Interviewer: Which surface does this minibinder cover on its target, a DUF2255 family protein from Actinomycetes?

The target sequence is MSLLERTAVTPDAPELRAWTAAERELLDRAPLIRVAGVRDDATLRPFVLIGHVRVGPDELVRSLNGIGGTWYRGAVRTGRGEIDVDGRRIRVAFLPDAGREDEVDRALHARYGNDSGVRRMTSPRAREATLRVVPLV

The 94-residue starting binder is MPSEIEFDPDDKEFLKAALEALEKAVEAGALKGFDPEEALKDKNKGLYEQFEKNKPTAESKKTIRELFEKEADKLPPGLVSFLSQFAEDLLDDD

The predicted pose of the binder on its target:
Amino acid sequence: MSLLERTAVTPDAPELRAWTAAERELLDRAPLIRVAGVRDDATLRPFVLIGHVRVGPDELVRSLNGIGGTWYRGAVRTGRGEIDVDGRRIRVAFLPDAGREDEVDRALHARYGNDSGVRRMTSPRAREATLRVVPLV
Amino acid sequence: MPSEIEFDPDDKEFLKAALEALEKAVEAGALKGFDPEEALKDKNKGLYEQFEKNKPTAESKKTIRELFEKEADKLPPGLVSFLSQFAEDLLDDD
């Protein structure tokens, strides 16, 4: 059985895609986005306002309250949800992202400056709770 | 379970924004019986005690979230993000 056959998508598995140029422009213009995990019964959890940054092709967010944060636990439970960018709803996957914390820190400072909110975004607690946001087909 | 949310009691910008947000929520009727100044004493303990004593309804929680969104353009984005996530932990919305 080939590797591709062992990784075949099930009927319920969402398909990932790249951000389009239009979506990247929309994200760039939005200082904050709204994020929410979806529950097992397909209802959407409440949105929270959250900062976001781009590293290479990837859009990243952090839970400022760490892996124990309510919105973070909701997002990683199913690994799926929605974001709202300036009124546009986009279905996404939330994927834990580790190993790029210093690069994400630098991107956060470049985007938001150095206020107390950014210090919290770059805390050890927040660094542990970095998610890559990947749009679904 | 109580949130282990921490904030720096010397962070005057955060405390001012949090006080104003709580006062607006009280004015809107979302936090009946809530005392915003007492809630911001003793780090997260005051907030926890006020929310346990004066638990908001689901409708009140929605009103609180909407008020935070209305305040988003008045503060640095990093602080708004922190406040939004902090409030969600305190509202205990699964």
């Amino acid at each position: 059985m080939s590797l591709l056959e062992r990784t075949a998508v099930t009927p319920d598995a969402p398909e990932l895609r790249a951000w389009t140029a239009a979506e990247r422009e929309l994200l760039d213009r939005a200082p904050l986005i709204r994020v929410a995990g979806v529950r097992d019964d397909a209802t959407l959890r409440p949105f929270v306002l959250i900062g976001h940054v781009r590293v290479g092709p990837d859009e990243l967010v952090r839970s400022l309250n760490g892996i124990g944060g309510t919105w973070y636990r909701g997002a990683v439970r199913t690994g799926r949800g929605e974001i709202d960018v300036d009124g546009r709803r986009i279905r996404v996957a939330f994927l834990p992202d580790a190993g790029r914390e210093d690069e994400v820190d630098r991107a956060l400072h470049a985007r938001y400056g150095n206020d107390s909110g950014v210090r919290r975004m770059t805390s050890p607690r927040a660094r542990e709770a970095t998610l890559r946001v990947v749009p679904l087909v | 379970m109580p949130s282990e949310i921490e904030f720096d009691p010397d962070d005057k910008e955060f405390l001012k924004a949090a006080l104003e947000a709580l006062e607006k929520a009280v004015e809107a009727g979302a936090l009946k019986g809530f005392d915003p100044e007492e809630a911001l004493k003793d780090k997260n303990k005051g907030l926890y005690e006020q929310f346990e004593k004066n638990k908001p309804t689901a409708e009140s929680k929605k009103t609180i979230r909407e008020l935070f969104e209305k305040e988003a353009d008045k503060l640095p984005p990093g602080l708004v993000s922190f406040l939004s996530q902090f409030a969600e932990d305190l509202l205990d919305d699964d």

Designer: It covers the target strand bearing Val48, Leu49 and Ile50, the loop at Leu64 and Asn65, and nearby helices, mainly using its own helix 5. Every structure and outcome here is computed rather than measured.

Interviewer: The start is our working design, and each step is compared with the best so far. What do L79F and D89L do?

Designer: In helix 5, Leu79 grazes target Ser116 and Gly117, while Asp89 hydrogen-bonds to target Asn65 and Thr70. The variant underperforms badly in silico. No reliable pose emerges, so I can only suspect that leucine's inability to make those bonds contributes.

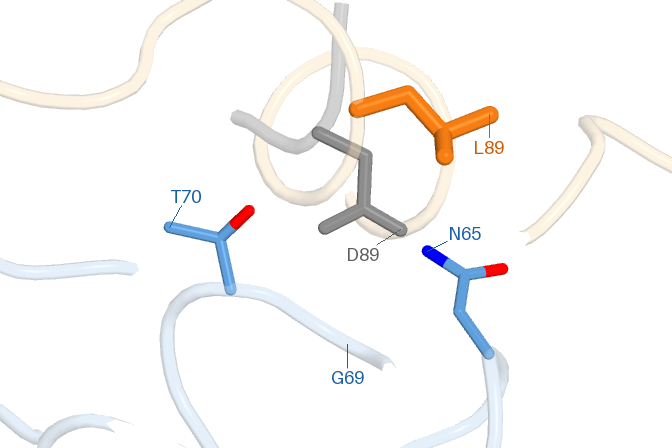
D89L, laid onto the earlier pose near target Asn65, Gly69 and Thr70, with the old side chain gray, the new orange and the target's residues blue. Here and below, any dashes link polar atoms that lie close in one sampled model; some don't hold up in repeat predictions, and the text doesn't count them.

Interviewer: What about E4S and V80A?

Designer: Glu4, in a loop, brushes target Arg125, and Val80 in helix 5 rests on target Leu32. This pair greatly outperforms the start in silico and becomes the working design. Ser4 has no stable contact, and Ala80 only skims target Leu32 and Leu49. A smaller side chain may let the helix settle, though neither edit is tested alone.

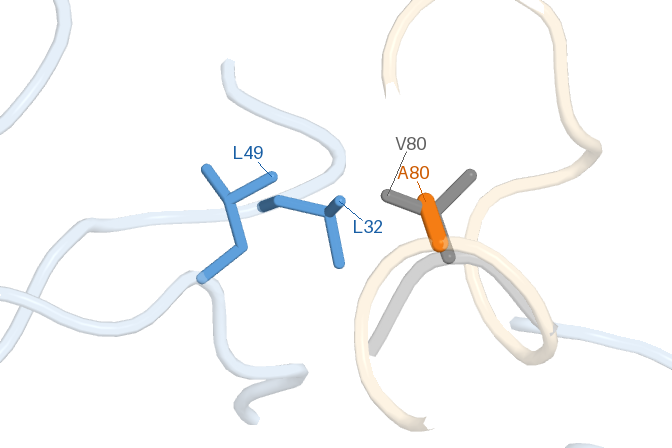
V80A beside target Leu32 and Leu49.

Interviewer: How do L67E and Q85Y fare?

Designer: Leu67 in helix 4 has no lasting target contact. Gln85 in helix 5 packs against target Val48, Leu64 and Trp71, hydrogen-bonding to Trp71 and the Leu64 backbone. In silico, the step underperforms by a wide margin. Glu67 stays unengaged, while Tyr85 meets target Ile50, Leu64 and Met121 without those bonds. Packing probably cannot replace a well-placed amide.

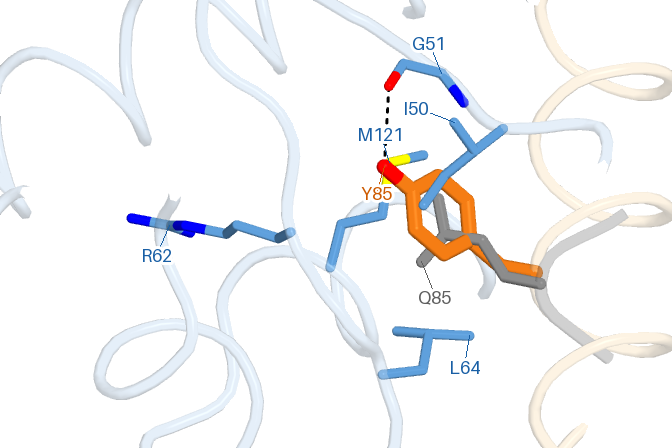
Q85Y near target Ile50, Leu64 and Met121, with the old binder laid onto the new pose.

Interviewer: And F82H with S84W, both in helix 5?

Designer: Phe82 lies against target Leu64 and Arg120; Ser84 touches target Leu49 and hydrogen-bonds to its backbone. Together the edits underperform heavily in silico. His82 keeps both partners and adds a hydrogen bond to that arginine. Trp84 covers target Arg34, Val48 and Leu49, but the backbone bond goes, as does binder Glu69's salt bridge to Arg34. Those polar losses may outweigh the added packing.

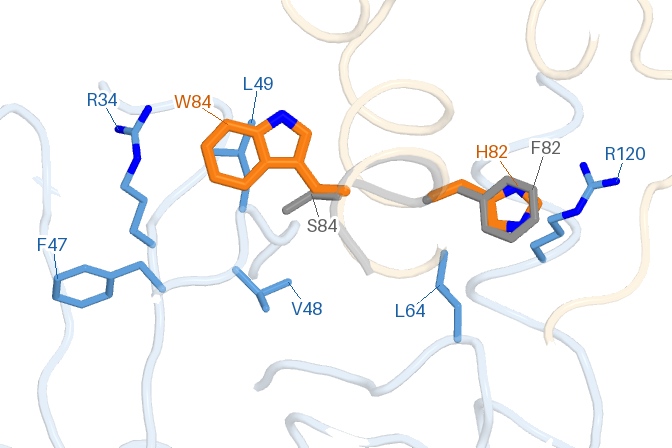
S84W and F82H among target Arg34, Val48, Leu49, Leu64 and Arg120.

Interviewer: What happens with R65W and S84V?

Designer: Binder Arg65, in helix 4, leans on target Pro46, and Ser84 has its bond to the target strand. The result falls far short, underperforming in silico. Trp65 hardly reaches target Phe47 and Val48, while Val84 contacts target Val48 and Leu49. Both replacements for Ser84 lack its hydroxyl, a plausible shared cost.

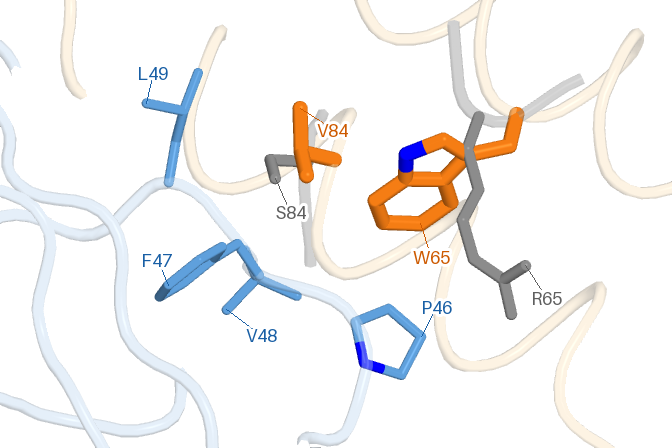
S84V and R65W along target Pro46 through Leu49.

Interviewer: Where do S4D and E52K lead?

Designer: Neither Ser4 nor Glu52, in helix 3, steadily touches the target. Performance is about level in silico, so the working design stays. The replacements make no stable contact either, suggesting that charge matters little at these sites.

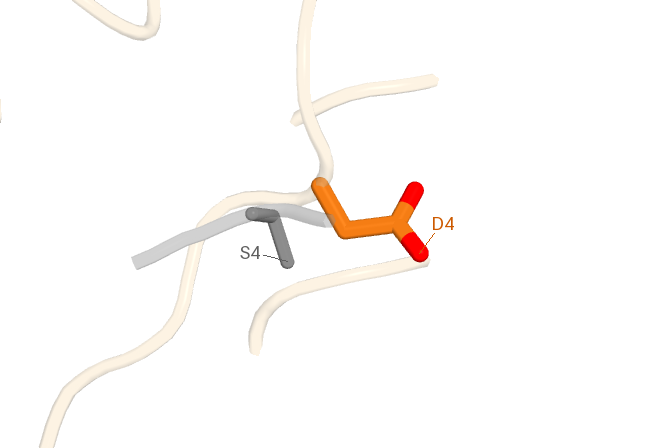
S4D, with the old binder laid onto the new pose and no target residue close enough to draw.

Interviewer: What of S4N with S81L?

Designer: Ser4 is free of the target, while Ser81 in helix 5 hydrogen-bonds to the backbone of target Leu49. This step underperforms sharply in silico. Asn4 remains free, Leu81 meets target Tyr112 instead, and the pose shifts, with binder Asp94 losing its salt bridge to target Arg45. Leucine seems too bulky to sit so near the strand.

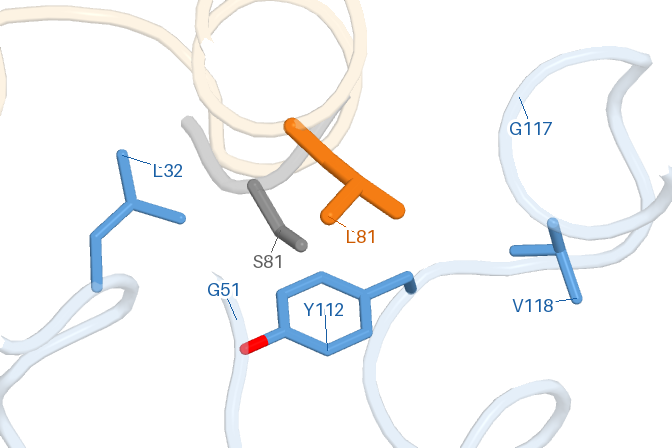
S81L near target Leu32, Gly51 and Tyr112, with the old binder laid onto the new pose.

Interviewer: How about F82A and E88W?

Designer: Phe82 covers target Leu64 and Arg120, and Glu88, further along helix 5, touches target Pro46 and Val48. The pair underperforms in silico. Trp88 packs broadly, reaching target Thr70 and Trp71, and hydrogen-bonds to the target backbone at Pro46 and Phe47. Ala82, however, scarcely reaches its partners, so losing the ring may cost more than tryptophan adds.

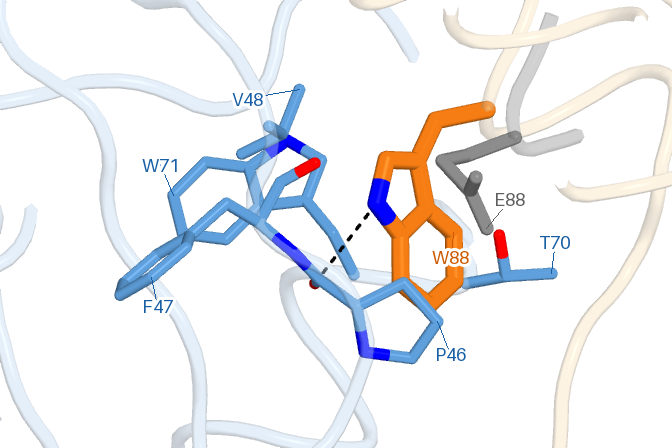
E88W amid target Pro46, Phe47, Val48, Thr70 and Trp71.

Interviewer: And D11A with Q85L?

Designer: Loop residue Asp11 hydrogen-bonds to target Ser116, and Gln85 to target Leu64 and Trp71. In silico this variant underperforms severely. There is no trustworthy pose to inspect, but leucine, like tyrosine, removes the amide at binder position 85, which may be the common problem.

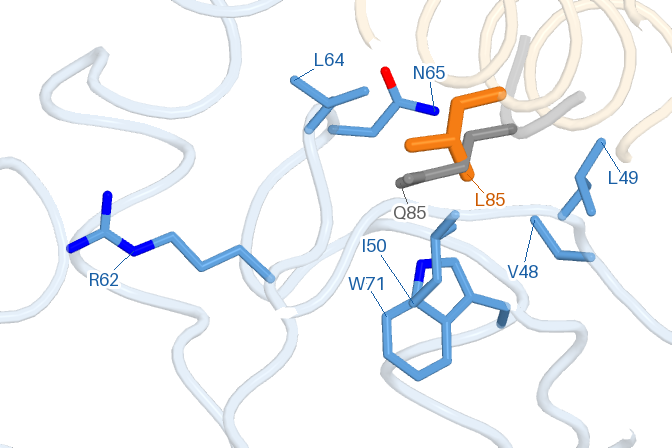
Q85L with target Val48, Ile50, Leu64 and Trp71 nearby.

Interviewer: What do F7P and D11P do to that loop?

Designer: Phe7 brushes target Arg120, and Asp11 has its bond to target Ser116. The variant roughly ties in silico and is not kept. Neither proline holds a contact, but binder Asp10 now bonds to that serine, apparently standing in for its neighbour.

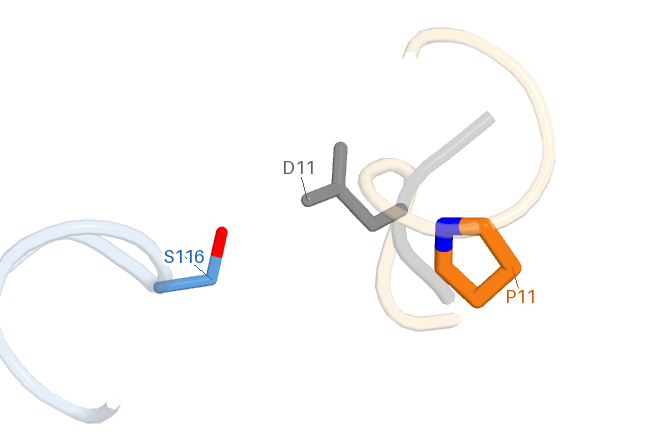
D11P beside target Ser116.

Interviewer: How does F7Y with D89S compare?

Designer: Phe7 has only that glancing contact, whereas Asp89 bonds to target Asn65 and to both side chain and backbone of target Thr70. The variant underperforms the working design in silico. Tyr7 has no steady partner, and Ser89 just grazes the asparagine. Serine is polar but probably too short to reproduce the carboxylate's bonds.

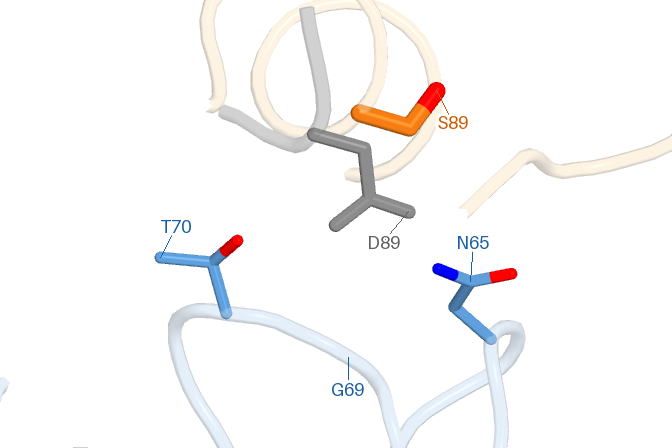
D89S near target Asn65, Gly69 and Thr70.

Interviewer: What comes of I5T and A80H?

Designer: Ile5, in the opening loop, rests on target Asn65, and Ala80 skims target Leu32 and Leu49. The edits underperform by a long way in silico. Thr5 loses its contact, while His80 presses on both leucines. As with valine, more contact at binder position 80 accompanies a poorer result, suggesting that room is limited.

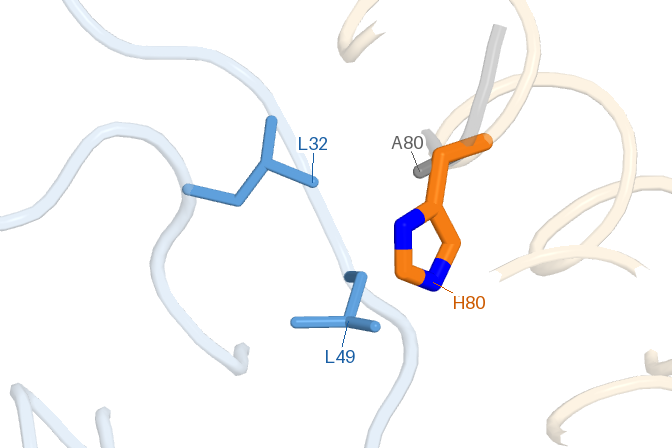
A80H beside target Leu32 and Leu49.

Interviewer: And I5L with L15Y?

Designer: Ile5 touches target Asn65, while Leu15 in helix 1 has no regular target partner. The outcome is essentially unchanged in silico, and the working design stands. Neither new residue holds the target, so the isoleucine's contact looks dispensable.

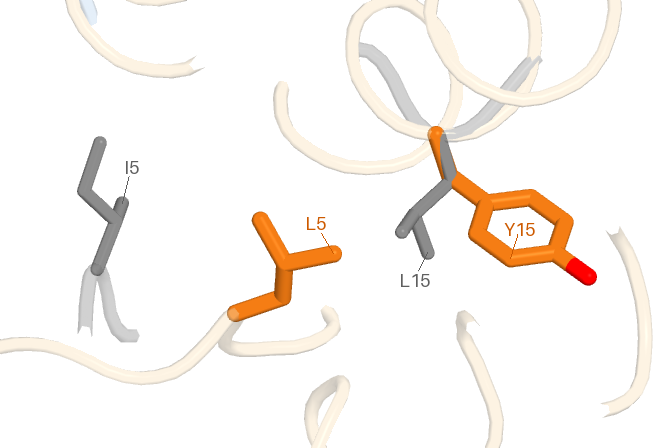
I5L and L15Y, with the old binder laid onto the new pose and no target residue within drawing range.

Interviewer: How do S81Y and D92H turn out?

Designer: Ser81 bonds to the backbone of target Leu49, and Asp92, in the binder's tail, touches target Thr70. In silico they underperform steeply. His92 keeps only a faint contact. Tyr81 lies against target Ile50, Gly51, Leu64 and Met121 and bonds to the Arg62 backbone instead, while binder Gln85, Glu88 and Asp89 each lose a contact. Like leucine, the ring probably disturbs how helix 5 sits.

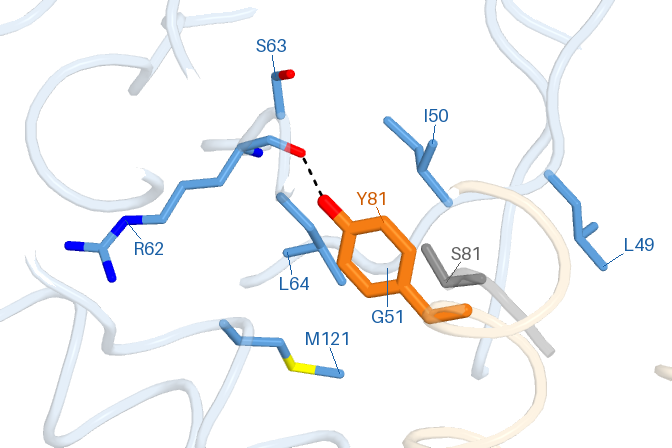
S81Y among target Leu49, Ile50, Gly51, Arg62, Leu64 and Met121.

Interviewer: What about I5T paired with D73L?

Designer: Ile5 again starts on target Asn65, and binder Asp73 in helix 4 makes no stable contact. This step outperforms in silico, and both edits enter the working design. Thr5 brushes the asparagine, while Leu73 packs against target Leu49, as binder Glu69 now does again. Nonpolar cover for that target leucine is the likely benefit, although D73L is not isolated.

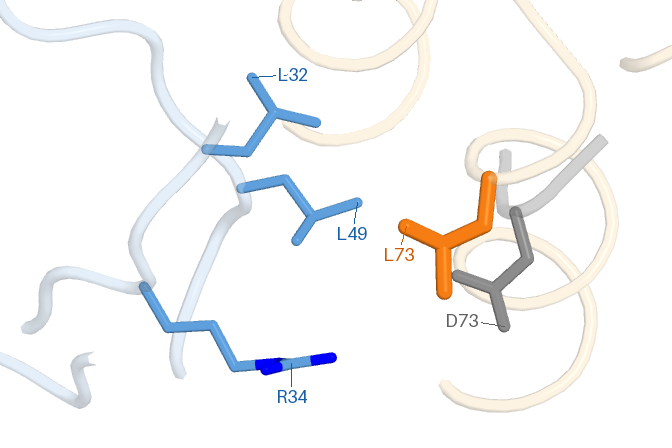
D73L near target Leu32, Arg34 and Leu49.

Interviewer: What follows from S3L and F86Y?

Designer: Ser3, in the opening loop, has no steady partner, and Phe86 in helix 5 grazes target Asn65. The pair comes out about even in silico and is not carried forward. Both new residues only skim that asparagine, probably too lightly to matter.

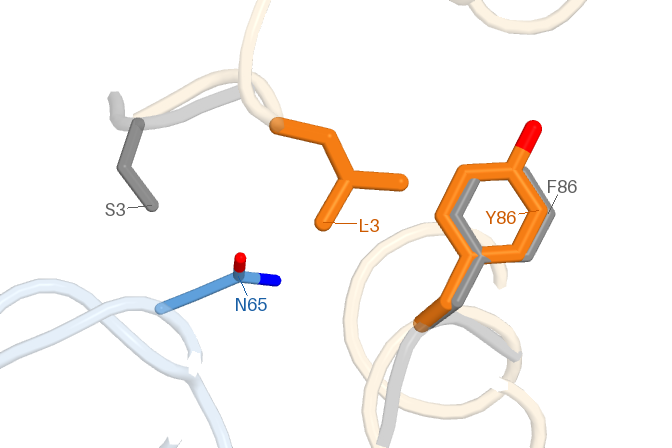
S3L and F86Y near target Asn65, with the old binder laid onto the new pose.

Interviewer: And R65D with D92P?

Designer: Binder Arg65 rests on target Pro46, while Asp92 touches target Thr70 and now forms a salt bridge with target Arg73. The variant underperforms markedly in silico. Pro92 loses both contacts and Asp65 meets target Leu49 instead, while binder Leu73, Leu79 and Phe82 each give up some packing. Either the broken bridge or the loosened packing could be responsible.

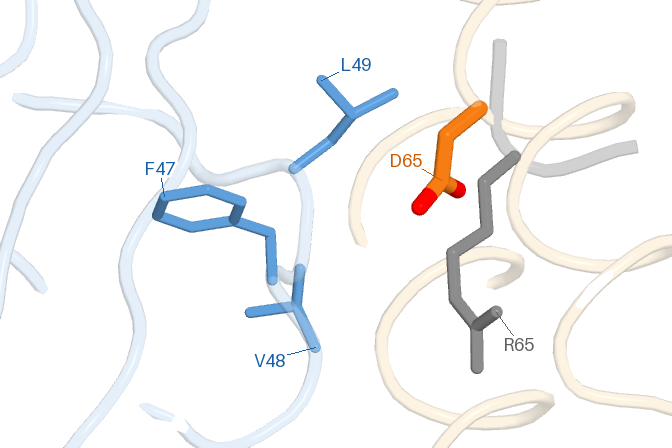
R65D near target Phe47, Val48 and Leu49, with the old binder laid onto the new pose.

Interviewer: Which design is best overall?

Designer: The working design carrying E4S, I5T, D73L and V80A. It far outperforms the start in silico, and its interface is confidently predicted.

Its sequence is MPSSTEFDPDDKEFLKAALEALEKAVEAGALKGFDPEEALKDKNKGLYEQFEKNKPTAESKKTIRELFEKEALKLPPGLASFLSQFAEDLLDDD

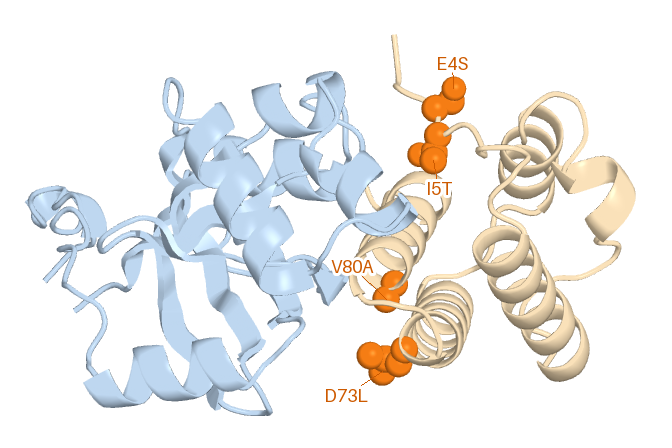
The whole final complex, with the target pale blue, the binder pale orange and the side chains that differ from the start as orange spheres.

Interviewer: What does this target want from a binder?

Designer: The edits come in pairs, so the lessons for single positions are inferences. The predictions favor a closely seated helix 5: a small Ala80, Ser81 and Ser84 bonding to the backbone of target Leu49, and Phe82 covering target Leu64 and Arg120. They also favor Gln85's amide for target Leu64 and Trp71, and Asp89's carboxylate for target Asn65 and Thr70.

Around that core, they favor keeping binder Arg65 on target Pro46, placing a nonpolar residue at binder position 73 against target Leu49, and pairing binder Glu69 and the acidic tail with target arginines. The binder's opening loop appears more forgiving. They argue against bulk at binder positions 80, 81 and 84, and against trading helix 5's hydrogen bonds for extra packing.